# Reshaping a nanobody against a Bacillales luciferase domain-containing protein

The nanobody covers a mostly helical surface of its target, a luciferase domain-containing protein from Bacillales. Valine, leucine and methionine side chains offer nonpolar patches there, among charged glutamates, arginines and lysines. All structures and binding effects described here are computed, and none of these nanobodies has been made or measured.

Target sequence: MKQSKRDFLMEQLLLWPGVTVQPHRFGGDEFVLDGKEIGHLHGDHLVDLMLTKPVRDRVVEAGLASPHHIYPDSGWVSVYLKTTEDVKQAIELLRMNYERIEKSRKA

Starting nanobody: EVQLVESGGGLVQPGRSLTLSCAASGSTFRYTLDGWYRQAPGKQRELVAAILLSRTGYADSVKGRFTISRDNAKNSIYLQMNSLRPEDTALYYCARMDLLYNGPLYWGQGTQVTVSS

The two are predicted to dock like this:
């Protein structure tokens, strides 16, 4: 049975304690922990997530993610889901954001 | 505190290889953006290679010749430099950004690479 990239991402993130999904205002699926957005998924092809601006700048400079074409001066980055390696990268970055939110709650 | 110590620089002939090492201490390797930068005399510091999670990125001038890697057990970051050219001559810096703590950027002191006959 073949599983879409969307269904696989949804399945993985919903296993993380406290993660919920809601509609994103520009379409797609928004992943949330403690009222804060982890990132959002557009269909089967694109994940957007917010990084701090210094992190975003370095990640884009290194060619490790794409700048957001609408908000190029923000912390938003885009990961286009072309390969299984892209999906893995997106999940790892989403996991990083999850842990950042989780860590701020415990402080 | 985070400390980064580079080693492995030296004088080599064109076409030869070097491996740079960066020993990190005072931080975990859970979520870091690690990289190698270089600065030639009279030029701005430039990105050479970076590693984040499962992905690497390279400056166009070094693609196919240089490889960044990371060994979490040794708390170390490496740069394998093959087919060295005179224009690769520079002071090479290891850099680390800790992504969970709002990303302060840490630098090593640098190691000199000189490519000359």
């Amino acid at each position: 049975m073949k599983q879409s990239k969307r269904d696989f991402l949804m399945e993985q993130l919903l296993l993380w304690p406290g993660v919920t999904v809601q509609p994103h205002r520009f379409g797609g699926d928004e992943f949330v922990l403690d009222g804060k957005e982890i990132g959002h998924l557009h269909g089967d092809h694109l994940v957007d997530l917010m990084l701090t601006k210094p992190v975003r700048d370095r990640v884009v400079e290194a060619g490790l993610a794409s700048p957001h074409h609408i908000y190029p001066d923000s912390g938003w980055v885009s990961v286009y889901l072309k390969t299984t390696e892209d999906v893995k990268q997106a999940i790892e970055l989403l996991r990083m954001n999850y842990e950042r939110i989780e860590k701020s709650r415990k402080a | 505190e985070v400390q980064l110590v580079e080693s492995g620089g030296g004088l080599v002939q064109p076409g030869r290889s070097l491996t740079l090492s960066c020993a990190a201490s005072g931080s975990t390797f859970r979520y870091t953006l690690d990289g190698w930068y270089r600065q030639a005399p009279g030029k701005q510091r430039e990105l050479v290679a970076a590693i984040l999670l499962s992905r690497t990125g390279y400056a166009d001038s070094v693609k196919g010749r240089f490889t960044i890697s990371r060994d979490n057990a040794k708390n170390s970051i490496y740069l394998q430099m093959n087919s060295l050219r005179p224009e690769d001559t520079a002071l090479y810096y290891c850099a680390r950004m800790d992504l969970l703590y709002n990303g302060p950027l840490y630098w090593g002191q640098g190691t000199q690479v000189t490519v000359s006959s």

Residues are numbered sequentially along each chain, not by an antibody scheme. All three binding loops take part: CDR1 reaches target R58, V59, M96 and E99, CDR2 lies against target V59, L64, Q89 and E92, and CDR3 stretches from target P54 to K103. Each candidate changes the running best, which at first is the starting nanobody.

## CDR2 and the flanking loops

The first candidate combines L52M, L53N and Y101D. Binder L52 rests on target V59 and L64, binder L53 on target E92, and binder Y101 on target K103. Predicted affinity is essentially unchanged, and the starting design stays. M52 adds target L93, N53 hydrogen-bonds to target Q89, and D101 forms a salt bridge with target K103. New polar bonds may only repay the cost of shedding water, or the changes may offset one another.

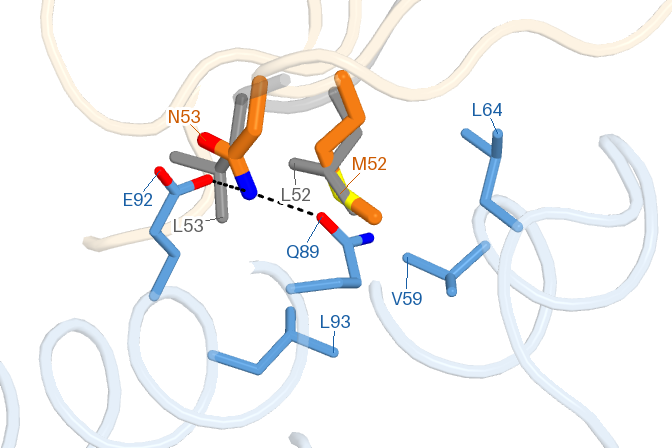
L52M and L53N near target V59, L64, Q89, E92 and L93, with old side chains gray, new ones orange and target residues blue. Dashes in these pictures mark polar contacts in a single prediction; the text counts only contacts that most of the models share.

L52H puts histidine where leucine touches target V59 and L64. Predicted affinity decreases. The model finds no reliable binding arrangement, so any explanation is tentative, but a polar ring probably suits these nonpolar neighbors poorly.

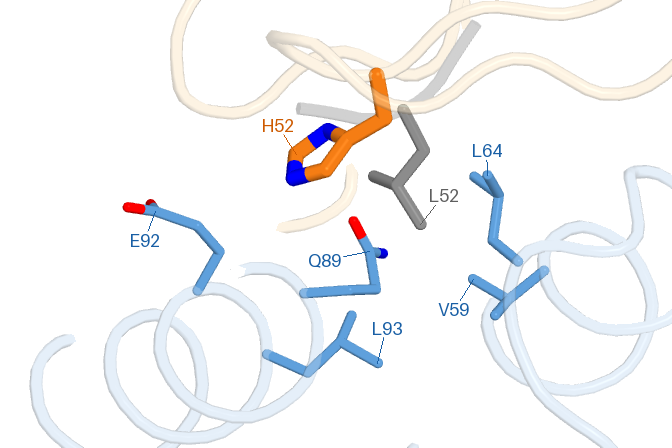
L52H beside target V59, L64 and L93.

L52D offers aspartate to the same target pair, V59 and L64. This lowers predicted affinity, and the nanobody's placement is again uncertain. Burying a negative charge against hydrocarbon is a plausible cost.

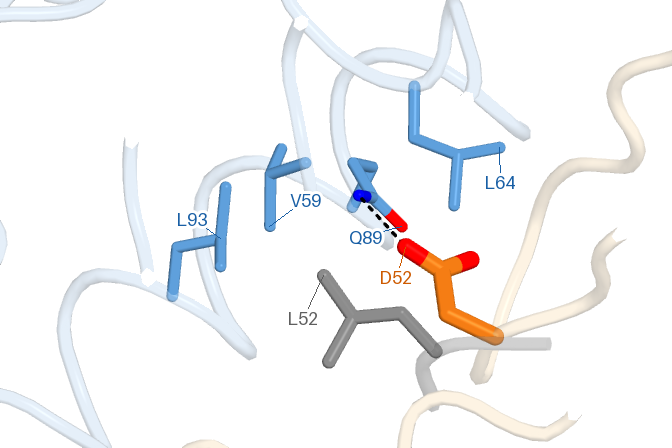
L52D with target V59, L64, Q89 and L93.

Next come Y31T, R55H and L105S together. Binder Y31 lies on target M96 and E99, hydrogen-bonding to the latter; binder R55 pairs with target D86 and touches Q89; binder L105 grazes target R58. The result is a decrease in predicted affinity. T31 keeps only target M96, H55 trades the salt bridge for contact with target E85 and a hydrogen bond to Q89, and S105 hydrogen-bonds to target R58. Losing the tyrosine's hold may matter, though no single change can be blamed.

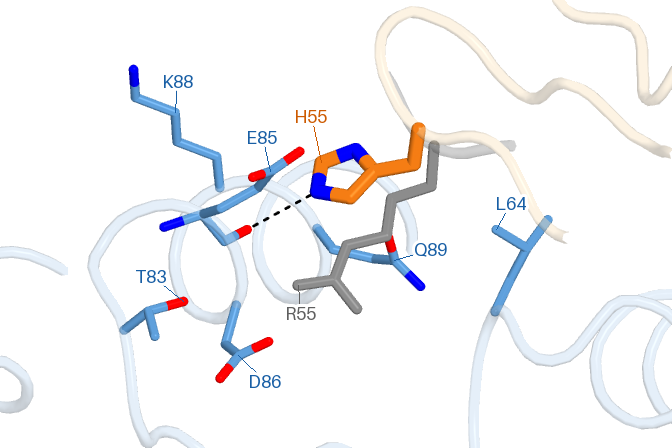
R55H among target E85, D86 and Q89.

## Around target R58 and the Q89 to K103 helix

Another candidate carries L33Y, L100M and N102S. Binder L33 contacts target R58 and V59, binder L100 covers target M96, E99 and R100, and binder N102 just reaches target T52. Predicted affinity increases, making this the running best. Y33 lies against target R58, M100 spans target E99, R100 and K103, and S102 settles on target T52. The binder's framework residue Y37 also gains a hydrogen bond to target E61. Aromatic rings often pair well with arginine, but this comparison cannot separate the three changes.

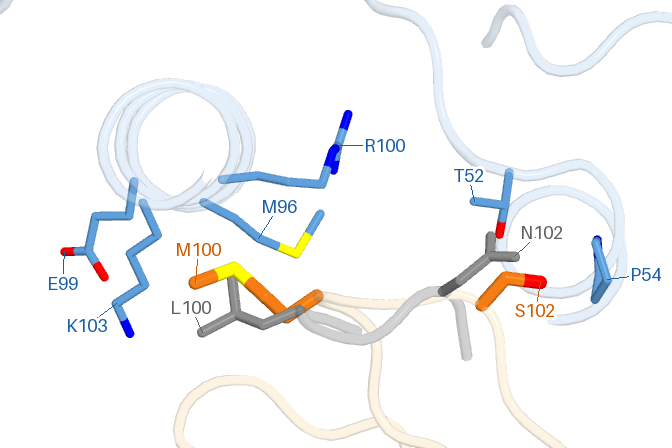
L100M and N102S near target T52, M96, E99, R100 and K103.

L52Y places a large ring at the leucine's contact with target V59 and L64. Predicted affinity decreases sharply. The tyrosine keeps both partners and adds target Q89 and L93, but binder Y33 loses target R58, while binder Y37 and L47 lose interactions with target E61. The bulk appears to disturb the fit elsewhere, so a local gain in contact can mislead.

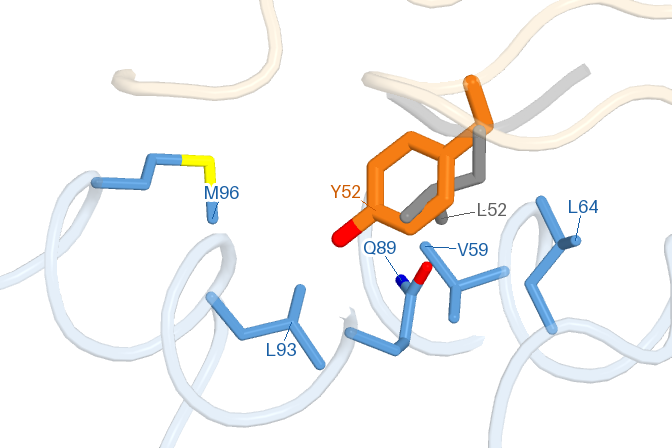
L52Y amid target V59, L64, Q89 and L93.

In CDR3, L105Q replaces a leucine that now leans on target R58. Predicted affinity holds steady, and leucine is retained. Glutamine hydrogen-bonds to the same arginine, apparently an even exchange for the packing.

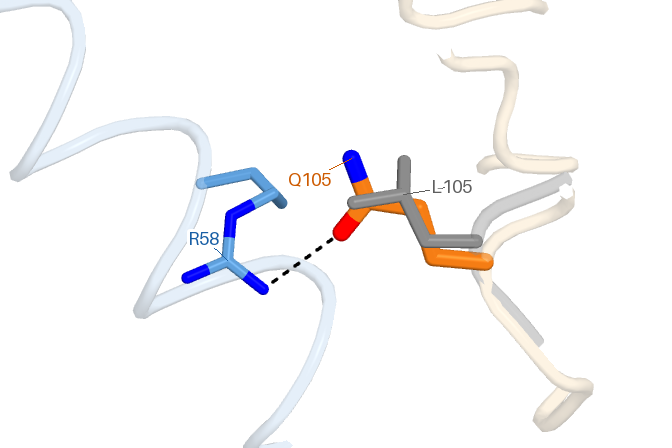
L105Q next to target R58.

Y31P, S54M and L105G alter all three loops. Binder Y31 holds target M96 and E99, binder S54 hydrogen-bonds to target E92, and binder L105 touches target R58. Together they decrease predicted affinity. Neither P31 nor G105 keeps a lasting contact, although M54 lies along target K88, Q89 and E92 and CDR2 gains backbone hydrogen bonds to Q89. The losses probably outweigh those gains, and proline and glycine may also reshape their loops.

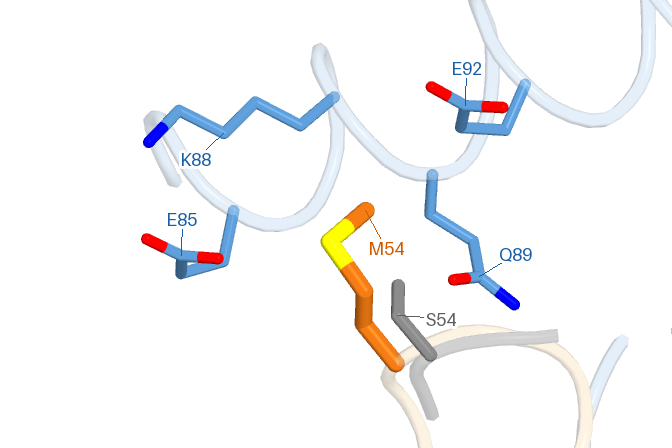
S54M alongside target K88, Q89 and E92.

M100N exchanges the methionine spanning target E99, R100 and K103 for asparagine. Predicted affinity falls. N100 only brushes target M96 and R100, suggesting that a short polar side chain cannot cover this stretch of helix.

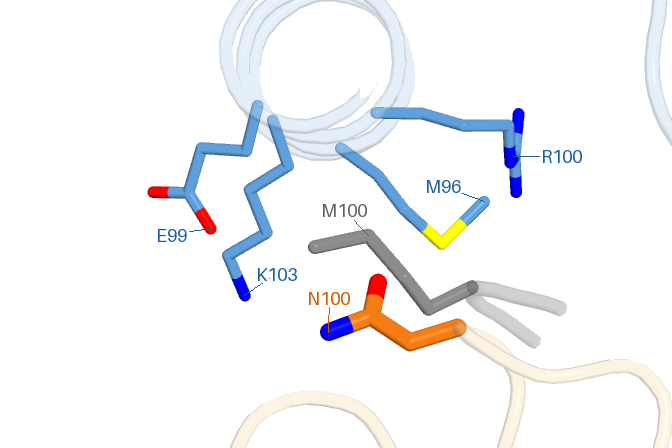
M100N facing target M96, E99, R100 and K103.

Y33E sets a glutamate where the tyrosine meets target R58. A large decrease in predicted affinity follows, with no dependable model of the complex. Opposite charges look complementary, but here charge seems no substitute for the ring's broad surface.

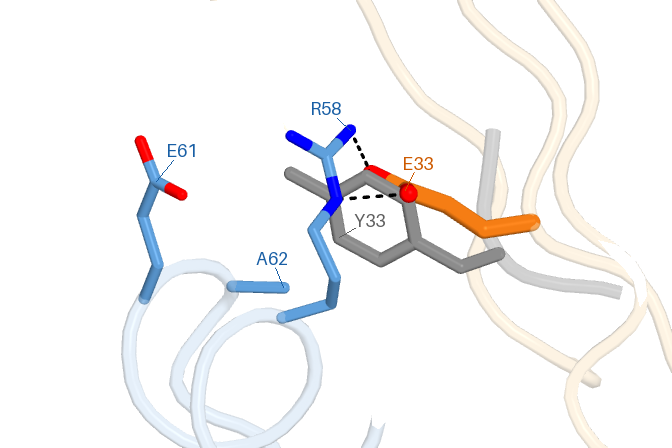
Y33E near target R58, E61 and A62.

Y33F arrives with two reversions, M100L and S102N. The outgoing residues touch target R58, the target's E99, R100 and K103, and target T52, respectively. Predicted affinity is about level, so the running best stands. F33 still lies on target R58, L100 keeps the methionine's partners and adds target M96, and N102 skims target T52 and P54. This candidate differs from the start only by L33F, which suggests that a ring at position 33 supplies much of the earlier gain and needs no hydroxyl.

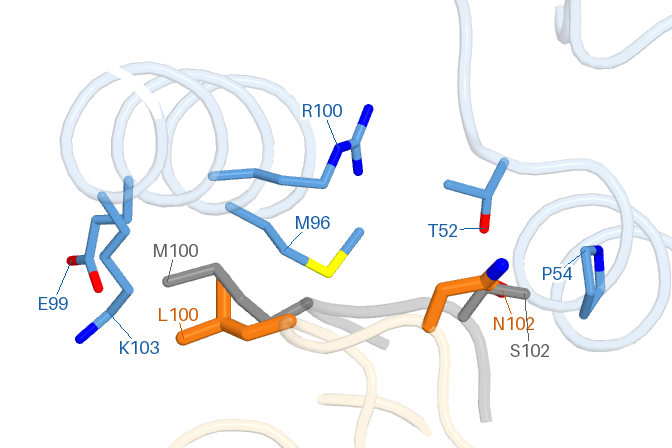
M100L and S102N with target T52, P54, M96, E99, R100 and K103.

## CDR2 and CDR3 along the helix and at target T52

R55T replaces the binder arginine that forms a salt bridge with target D86, hydrogen-bonds to the backbone of target E85 and touches Q89. Predicted affinity decreases. Threonine contacts target L64 and hydrogen-bonds to Q89 instead. These contacts leave the cause open; its branched side chain may sit awkwardly in the loop.

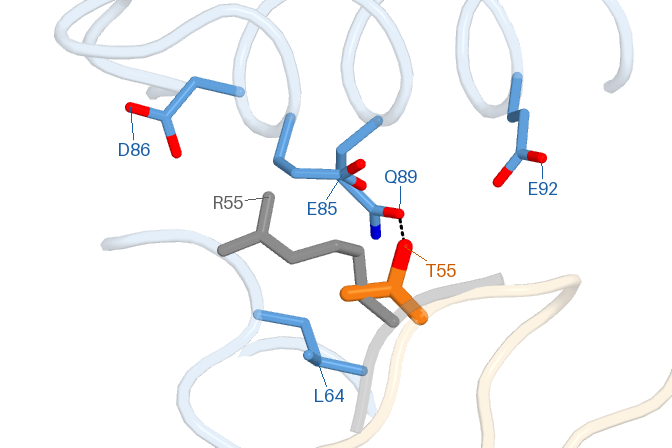
R55T beside target L64, E85, D86 and Q89.

M100V keeps a nonpolar residue at the contact with target E99, R100 and K103. Predicted affinity drops steeply. Valine reaches only target R100, and a new hydrogen bond from binder S102 to target T52 does not compensate. Since leucine and methionine both serve while asparagine and valine do not, the position likely needs length as well as nonpolar character.

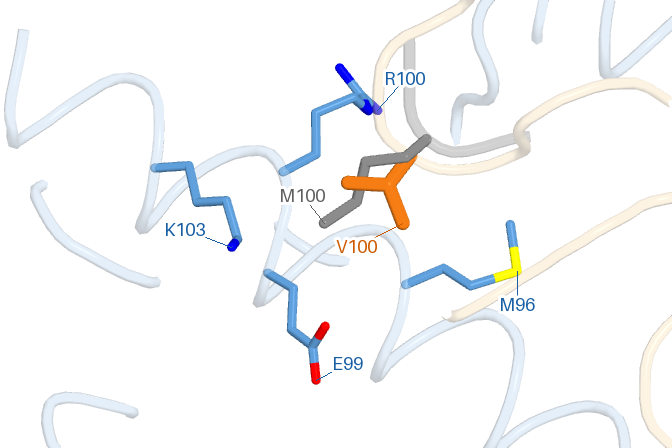
M100V opposite target M96, E99, R100 and K103.

R55G removes the binder side chain that engages target E85, D86 and Q89. Predicted affinity increases, and the change joins the running best. G55 hydrogen-bonds to target Q89 through its backbone, and binder S102 gains a hydrogen bond to target T52, though binder M97 leaves target V55. The salt bridge thus appears dispensable. Glycine may allow a loop conformation that is less accessible to arginine or threonine.

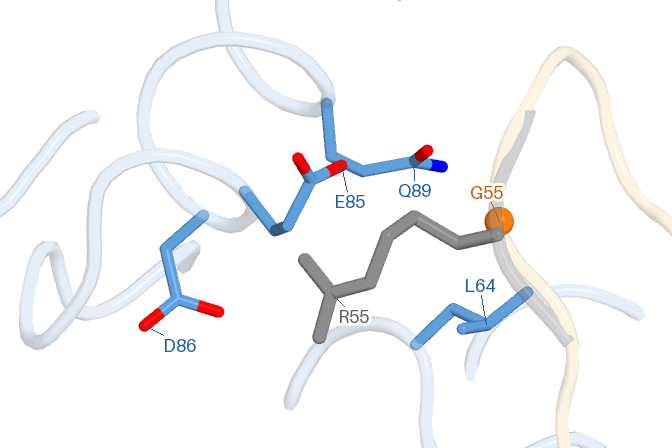
R55G near target L64, E85, D86 and Q89.

L53N, now on its own, replaces a leucine resting on target E92 and L93. There is little difference in predicted affinity, and leucine stays. Asparagine hardly reaches target E92, and binder R30 comes close to the like-charged target R95. The contacts look poorer and do not explain the even result.

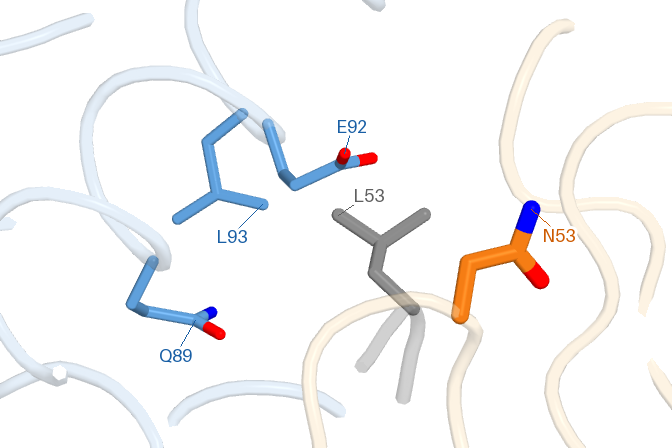
L53N with target Q89, E92 and L93.

S102M lengthens a residue that touches and hydrogen-bonds to target T52. The change decreases predicted affinity. Methionine keeps the contact without the hydrogen bond. With serine and asparagine both tolerated, a small polar side chain may best suit this target loop.

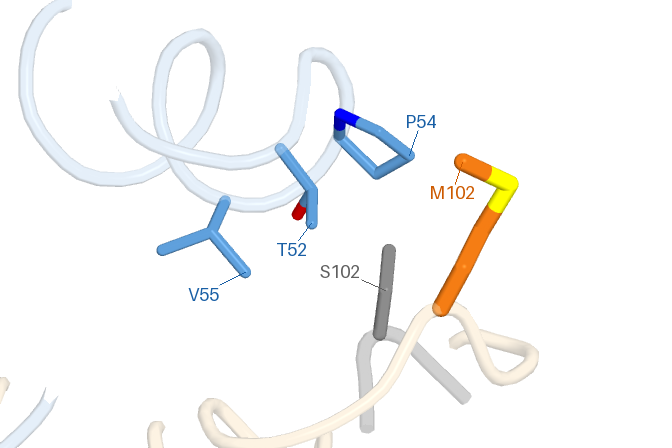
S102M beside target T52, P54 and V55.

## CDR1 and CDR3 over target V55 and R58

Y33R substitutes arginine for the ring lying on target R58. Predicted affinity decreases greatly, and no trustworthy placement emerges. Repulsion between the arginines could contribute, but glutamate also fares badly, so the likelier common cause is replacing a ring with a charged group.

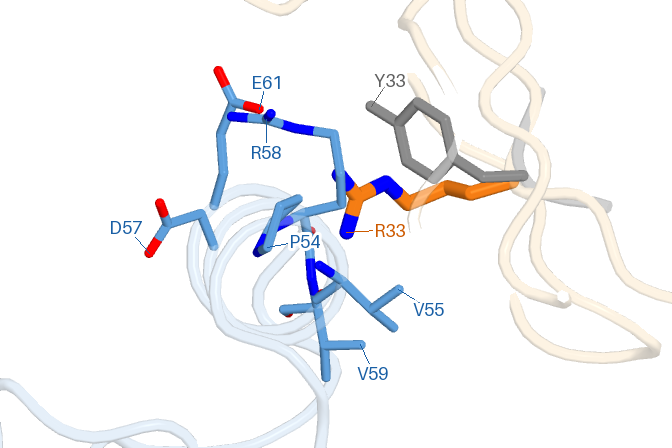
Y33R, laid onto the earlier design's pose, near target D57, R58, V59 and E61.

L99A trims the leucine that contacts target V55 and M96. An increase in predicted affinity makes this the running best. Alanine scarcely touches either, but binder M97 now reaches target V55, binder M100 reaches target M96, and binder Y33 adds target L64. Meanwhile, binder Y37 loses target E61 and binder L52 loses target V59. A smaller residue may let its neighbors settle closer.

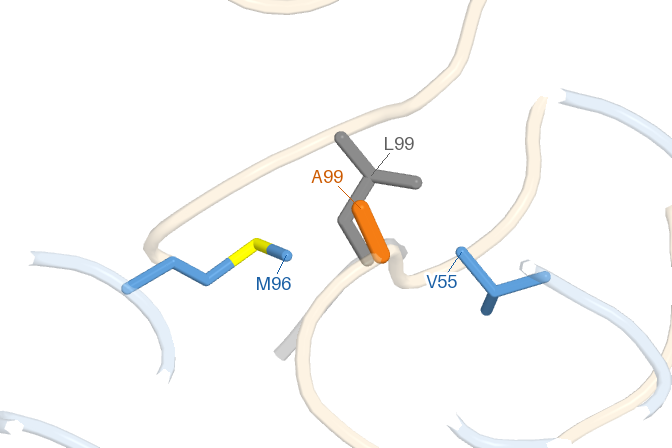
L99A with target V55 and M96.

M97D puts aspartate in place of the methionine covering target P54, V55 and R58. The decrease in predicted affinity is large. D97 forms a salt bridge with target R58 but gives up the other two, and binder Y33 loses target L64. The ion pair probably cannot repay the lost nonpolar packing.

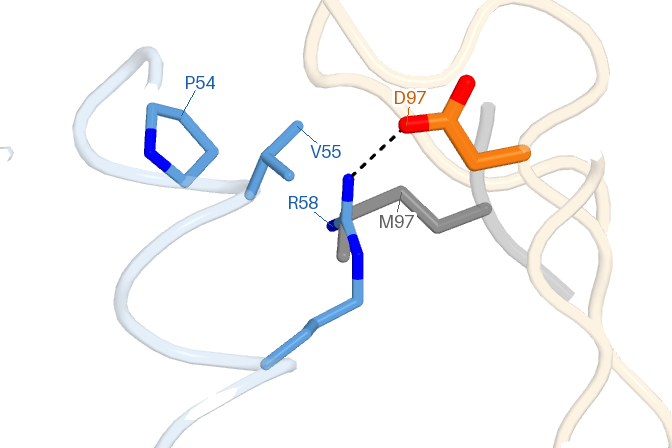
M97D facing target P54, V55 and R58.

## The whole interface

The best design carries L33Y, R55G, L99A, L100M and N102S. Its predicted affinity is far above that of the start, and its interface is modelled with confidence.

Final nanobody: EVQLVESGGGLVQPGRSLTLSCAASGSTFRYTYDGWYRQAPGKQRELVAAILLSGTGYADSVKGRFTISRDNAKNSIYLQMNSLRPEDTALYYCARMDAMYSGPLYWGQGTQVTVSS

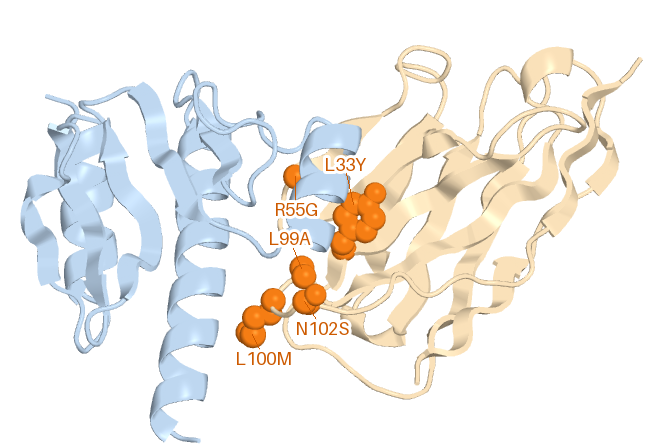
The final complex, with the target pale blue, the binder pale orange and side chains that differ from the start as orange spheres.

The predictions favor a binder that meets this charged surface largely through packing. Binder position 33 suits tyrosine or phenylalanine against target R58, position 97 suits methionine across target P54, V55 and R58, and position 100 suits methionine or leucine along target M96, E99 and R100. Binder Y31, on target M96 and E99, seems worth keeping, although it is only ever changed in combination.

Around these anchors, the predictions prefer small binder residues: glycine at 55, alanine at 99, and serine or asparagine at 102. Positions 53 and 105 tolerate an amide in place of leucine. The changes predicted to weaken binding include either charge at 33, aspartate at 97, a short side chain at 100, and histidine, aspartate or tyrosine at 52. On this surface, a new salt bridge or hydrogen bond is not enough reason to expect tighter binding, especially when it costs nonpolar contact.